Side-chain changes in a nanobody against a bacterial secreted protein

A phenylalanine on a β-strand was the landmark of the site on the target, a secreted bacterial protein. Around it lay valine, leucine, alanine and threonine side chains, along with several glutamines.

Target sequence: MSTRWRRIGASLAAVGAGLLTAAPGVAAAAPVQPFQIQPAPFGNPNGSFDVPPIRCGFDTGGKTGQVTVTGSRRDRWGCPPFATVQWVNLQTGATGAARLGPGLNGVPPAATLRTGRGQVALVLTTSGIVTPGFATVVVR

Starting nanobody (VHH) sequence: QLQLVESGGGLVQAGGSLRLSCTASGSSKLMGWFRQGPGKEREFVADILVNTGGTYYADSVKGRFTISRDNAKNTLYLQMNSLKSEDTAVYYCAAVYYSGSIRQVWGKGTRVTVSS

Structures and outcomes were computed rather than measured, with each effect judged by comparing modelled interfaces. Numbering runs sequentially along each chain and follows no antibody scheme.

In the starting model, that phenylalanine, target F134, lay against binder K29. The nanobody's third binding loop, CDR3, rested V96, Y98, I102 and Q104 on the target's strands. In and around CDR2, binder D47, L49 and Y56 together met target Q36, Q119 and T136. Each variant below was made from the best design at that point, called the baseline, and compared with it.

Variant 1. The mutation V96->I, near the start of CDR3, lowered predicted affinity. Valine had rested on target L90 and A121, and isoleucine kept both while also reaching target F134. Further along the loop, however, binder I102 lost its backbone hydrogen bond to target Q86. The extra methyl group may have nudged CDR3 out of position, costing more than the added contact was worth. V96 was retained.

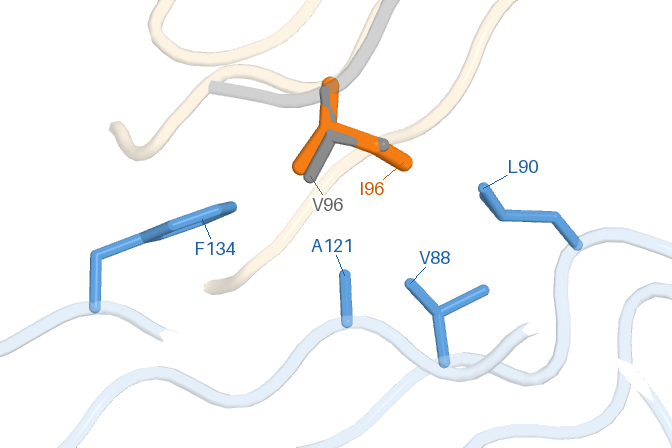
V96->I beside target V88, L90, A121 and F134, with the old side chain in gray, the new one in orange and target residues in blue. Each close-up shows one of several predicted models, with close polar atoms joined by dashes; the text counts only contacts that most of the models share.

Variant 2. Combining N51->M in CDR2 with V96->F gave a far poorer predicted binder. Binder N51 had only grazed target I37, whereas V96 had sat against target L90 and A121. The variant could not be placed reliably on the target, so its contacts were unknown. A phenyl ring may have been too bulky for the space that valine filled, although the methionine could also have contributed. Neither mutation was kept.

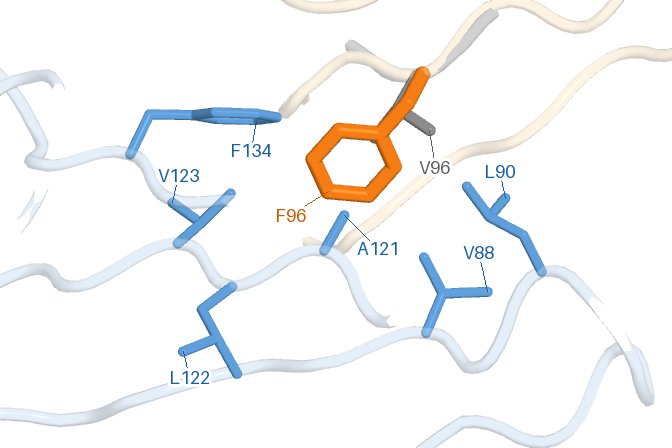
V96->F, superimposed on the earlier design's pose, with target V88, L90, A121, V123 and F134.

Variant 3. With S101->N and I102->M, both in CDR3, predicted affinity was much lower. Binder S101 had hardly met target Q86, but I102 had hydrogen-bonded to it through the backbone and nestled among target Q86, W87, V88, A121 and V123. No dependable model of the new complex emerged. Replacing such a well-embedded, branched side chain with flexible methionine was the likelier cause, though the mutations were not tested separately. The baseline stood.

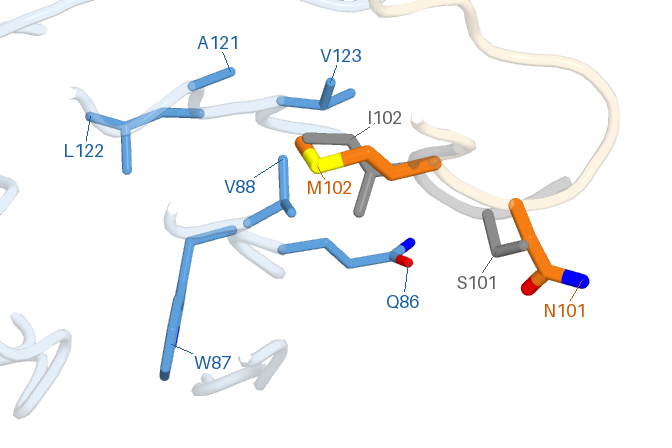
I102->M and S101->N, overlaid on the earlier design's pose, with target Q86, W87, V88, A121 and V123.

Variant 4. A design carrying D47->Y at the edge of CDR2 and Y98->L in CDR3 was predicted to bind more weakly. Tyrosine at 47 preserved the hydrogen bond to target T136 but gave up the one to target Q119. Binder Y98 had spanned target V123, T125 and P132, of which leucine reached only V123. Elsewhere, binder R42 lost its backbone hydrogen bond to target Q91, and binder Y56 lost its hydrogen bond to target Q36 and its contact with T136. Either mutation could have been responsible, and both were dropped.

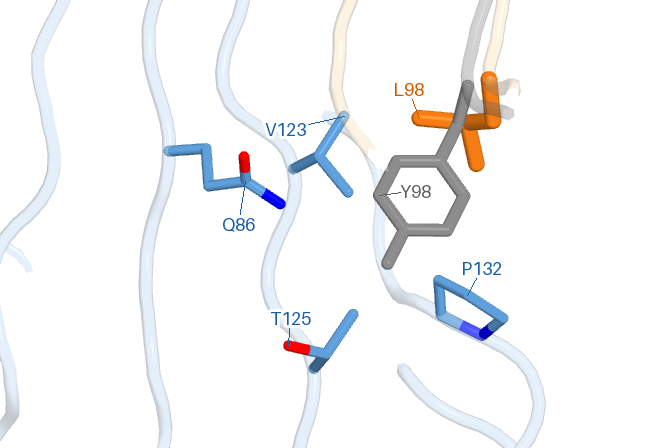
Y98->L with target Q86, V123, T125 and P132.

Variant 5. On its own, N51->D in CDR2 was expected to enhance affinity. Where asparagine had only brushed target I37, aspartate settled against it. The two side chains are almost the same size, and isoleucine offers no partner for a negative charge, so the gain may have reflected a small shift in how the loop sat. This variant became the baseline.

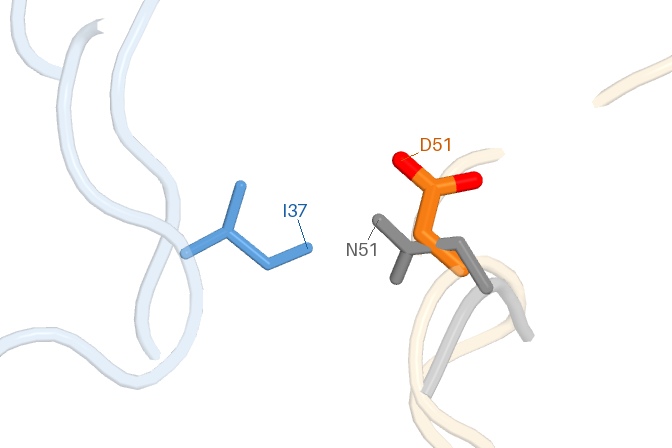
N51->D next to target I37.

Variant 6. Pairing Y56->A, just after CDR2, with S101->T in CDR3 produced a better predicted binder. The tyrosine had leaned on target Q36 and T136, while alanine made no lasting contact. Threonine at 101, like serine, only skimmed target Q86, but its neighbour, binder G100, gained a backbone hydrogen bond to that glutamine. The branched threonine may have steadied the loop, although the benefit could not be assigned to either mutation alone. Both were carried forward.

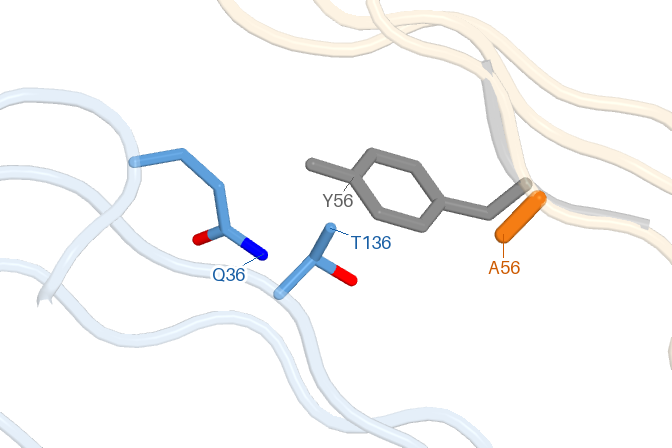
Y56->A with target Q36 and T136.

Variant 7. The single mutation Y98->T in CDR3 was expected to reduce affinity sharply. Threonine touched target V123 but no longer reached T125 or P132, and the backbone hydrogen bond from binder G100 to target Q86 disappeared. Because nothing else was mutated, this result isolated position 98. It suggested that the broad aromatic ring both covered this patch and supported the adjoining stretch of loop. Y98 stayed.

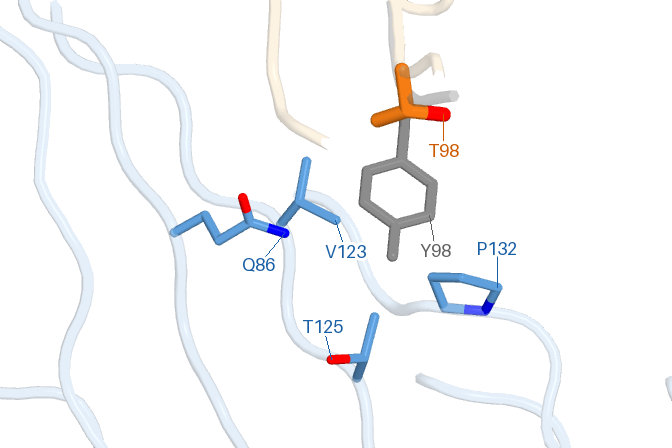
Y98->T alongside target Q86, V123, T125 and P132.

Variant 8. Introducing T52->D in CDR2 and T101->D in CDR3 led to lower predicted affinity. Both positions lay at the fringe of the interface. Residue 52 kept a faint contact with target Q36 and lost an equally faint one with I37, while residue 101 still just grazed target Q86. These contacts did little to explain the result. Placing carboxylates near a site with no positive side chains may have carried a cost, though aspartate had been favourable at 51. The pair was discarded.

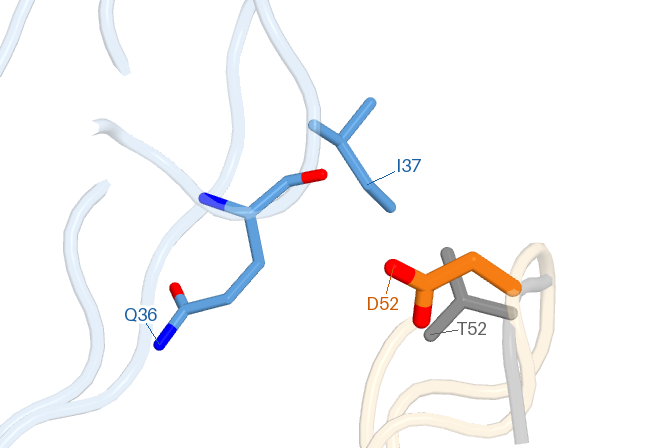
T52->D near target Q36 and I37.

Variant 9. The nanobody with L30->T, at the end of CDR1, and V96->F was predicted to bind far more weakly. In the baseline, binder L30 lay on target F134 and T136, and binder V96 was surrounded by target V88, L90, A121 and F134. The variant had no trustworthy binding arrangement. Its resemblance to variant 2 strengthened the suspicion that phenylalanine overfilled position 96, but shortening L30 to a more polar residue could also have hurt. The baseline was unchanged.

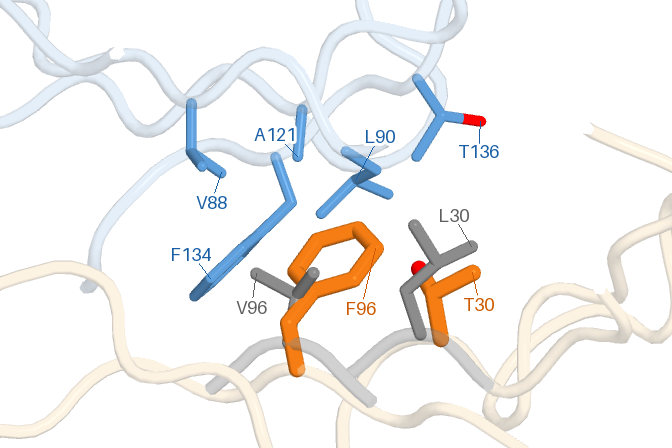
V96->F and L30->T with target V88, L90, A121, F134 and T136.

Variant 10. Together, L49->S in CDR2 and I102->L in CDR3 made a much poorer predicted binder. Binder L49 had covered target Q36, F134 and T136, and I102 had bridged the target strands bearing V88 and V123. The new complex was too uncertain for its contacts to be read. Serine removes most of leucine's nonpolar surface, and leucine, though an isomer of isoleucine, branches at a different carbon. Either change could have spoiled a close fit, and neither was adopted.

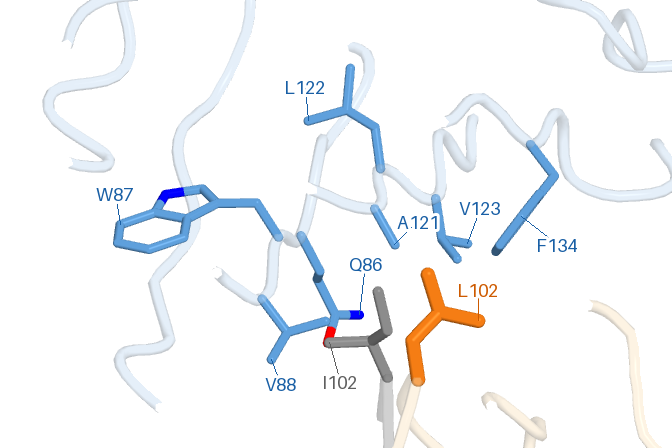
I102->L, placed on the earlier design's pose, among target Q86, W87, V88, A121, L122 and V123.

Variant 11. After S99->D and Q104->L, both in CDR3, predicted affinity was higher. Position 99 had no persistent contact with the target before or after. Glutamine at 104 had touched target V88 and hydrogen-bonded to the backbone of target G93, whereas leucine gave up that bond and lay across V88 and L90. Binder I102 also reached target L122, while binder F34 and W106 lost contact with target Q119 and L90, respectively. A nonpolar side chain plausibly suited this nonpolar patch, although an indirect effect of D99 could not be excluded. Both mutations entered the baseline.

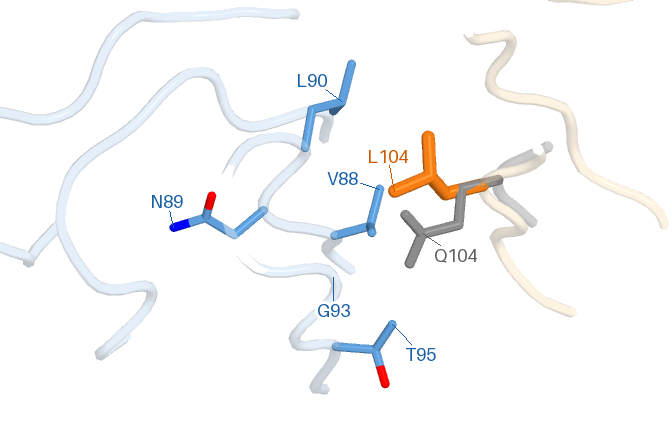
Q104->L with target V88, N89, L90 and G93.

Variant 12. The combination of D51->V and Y98->V was expected to reduce affinity. Valine at 51 maintained the contact with target I37. At 98 it held only target V123, leaving T125 and P132 behind, and binder I102 slipped away from target L122. Leucine and threonine had shown the same shrunken footprint at 98, which pointed to the missing ring as the probable cause. The variant was set aside.

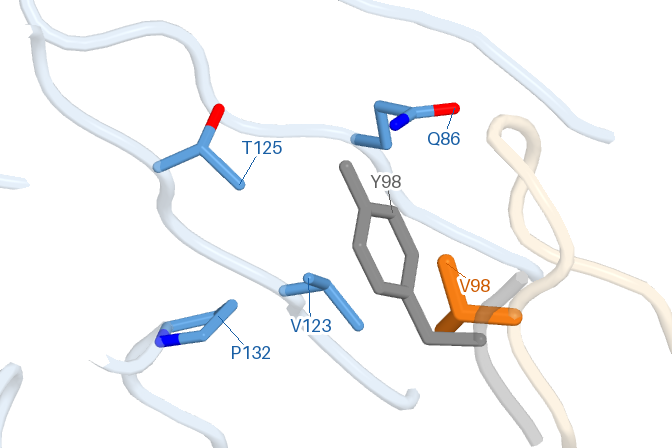
Y98->V beside target Q86, V123, T125 and P132.

Variant 13. With D51->S and Y98->F, predicted affinity was essentially unchanged. Serine at 51 made only glancing contact with target I37, but phenylalanine covered target V123, T125 and P132 just as tyrosine had. Unless the mutations offset each other, this implied that the ring at 98 mattered more than its hydroxyl, and that position 51 had some latitude. The baseline kept D51 and Y98.

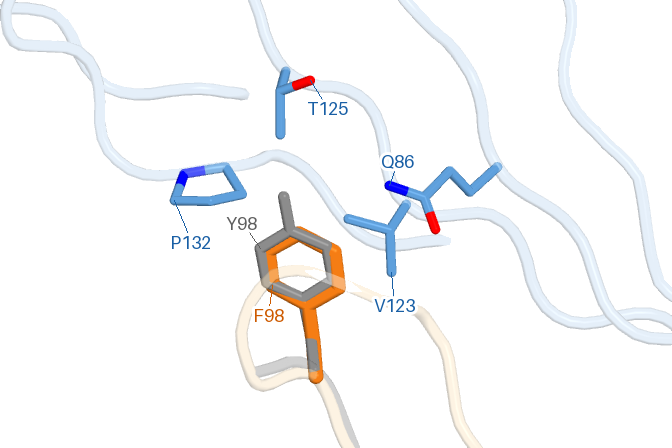
Y98->F with target Q86, V123, T125 and P132.

Variant 14. The CDR1 mutation K29->F gave a design predicted to bind about as tightly as the baseline. Lysine had touched only target F134, while phenylalanine also reached A121 and V123, and binder T52 came to rest on target I37. At the same time, binder L30, L49 and V96 all lost contact with target F134. The new ring seemed to redistribute packing without improving it, and K29 remained.

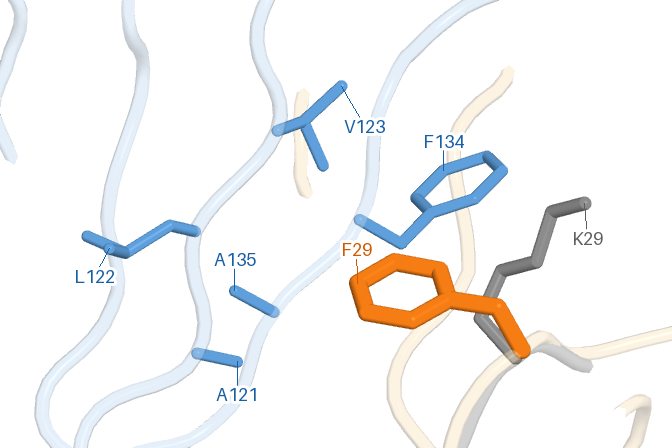
K29->F near target A121, V123 and F134.

Variant 15. Making L49->F in CDR2 and G100->H in CDR3 yielded a poorer predicted binder. Phenylalanine kept leucine's contacts with target Q36, F134 and T136 and added I37 and A135, while histidine preserved the backbone hydrogen bond to target Q86. Their surroundings shifted, however. Binder D47 switched its hydrogen bond from target Q119 to T136, binder Y98 gained contact with target F134 as binder L30 lost it, and binder D51 left target I37. The larger ring may have displaced its neighbours, or histidine may have strained a turn suited to glycine. Neither mutation was kept.

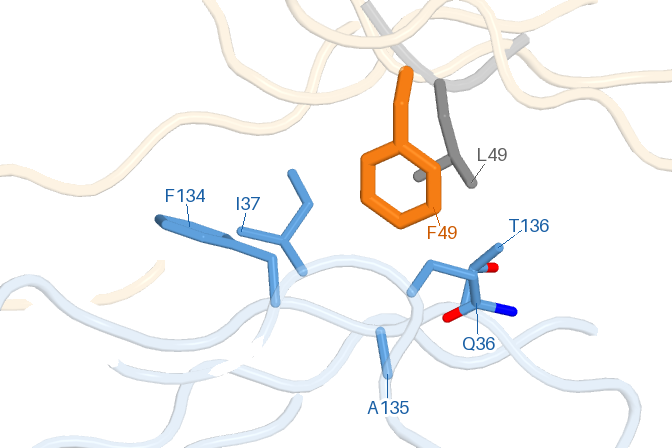
L49->F with target Q36, I37, F134, A135 and T136.

The best design overall was variant 11, which carried N51->D, Y56->A, S99->D, S101->T and Q104->L. Its interface was modelled with confidence, and its predicted affinity was far higher than that of the starting nanobody.

Final sequence: QLQLVESGGGLVQAGGSLRLSCTASGSSKLMGWFRQGPGKEREFVADILVDTGGTAYADSVKGRFTISRDNAKNTLYLQMNSLKSEDTAVYYCAAVYYDGTIRLVWGKGTRVTVSS

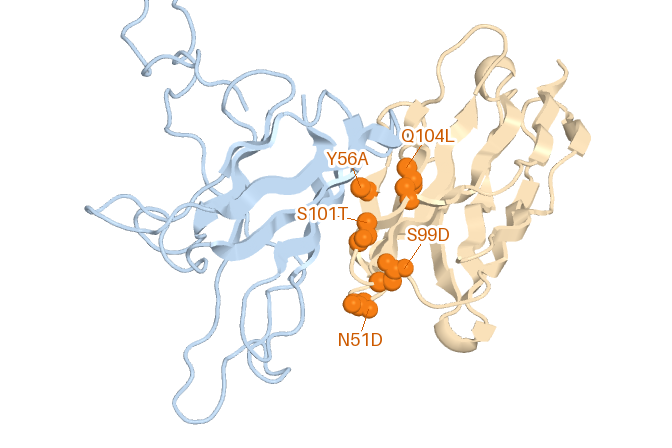
The whole final complex, with the target in pale blue, the binder in pale orange and the side chains that differ from the start as orange spheres.

Against this target, the predictions favoured a CDR3 that fitted closely onto the largely nonpolar strands. That meant a compact valine at binder position 96 against target L90 and A121, an aromatic ring at 98 across target V123, T125 and P132, and isoleucine at 102 between target V88 and V123. The best design also placed leucine at 104 over target V88 and L90, and its G100 and I102 made backbone hydrogen bonds to target Q86. Outside CDR3, binder K29, L30 and L49 gathered around target F134, binder D51 met target I37, and binder R42 and D47 hydrogen-bonded to target Q91 and Q119, respectively. Tyrosine at binder position 56 appeared dispensable.

The predictions argued most directly against enlarging V96 or removing the ring at 98. Replacing I102, L30, L49, D47 or G100, or adding aspartates at 52 and 101, was also disfavoured, though only in paired mutations. Bigger side chains that touched more of the target brought no predicted gain at 29, 49 or 96, where existing contacts were lost in exchange.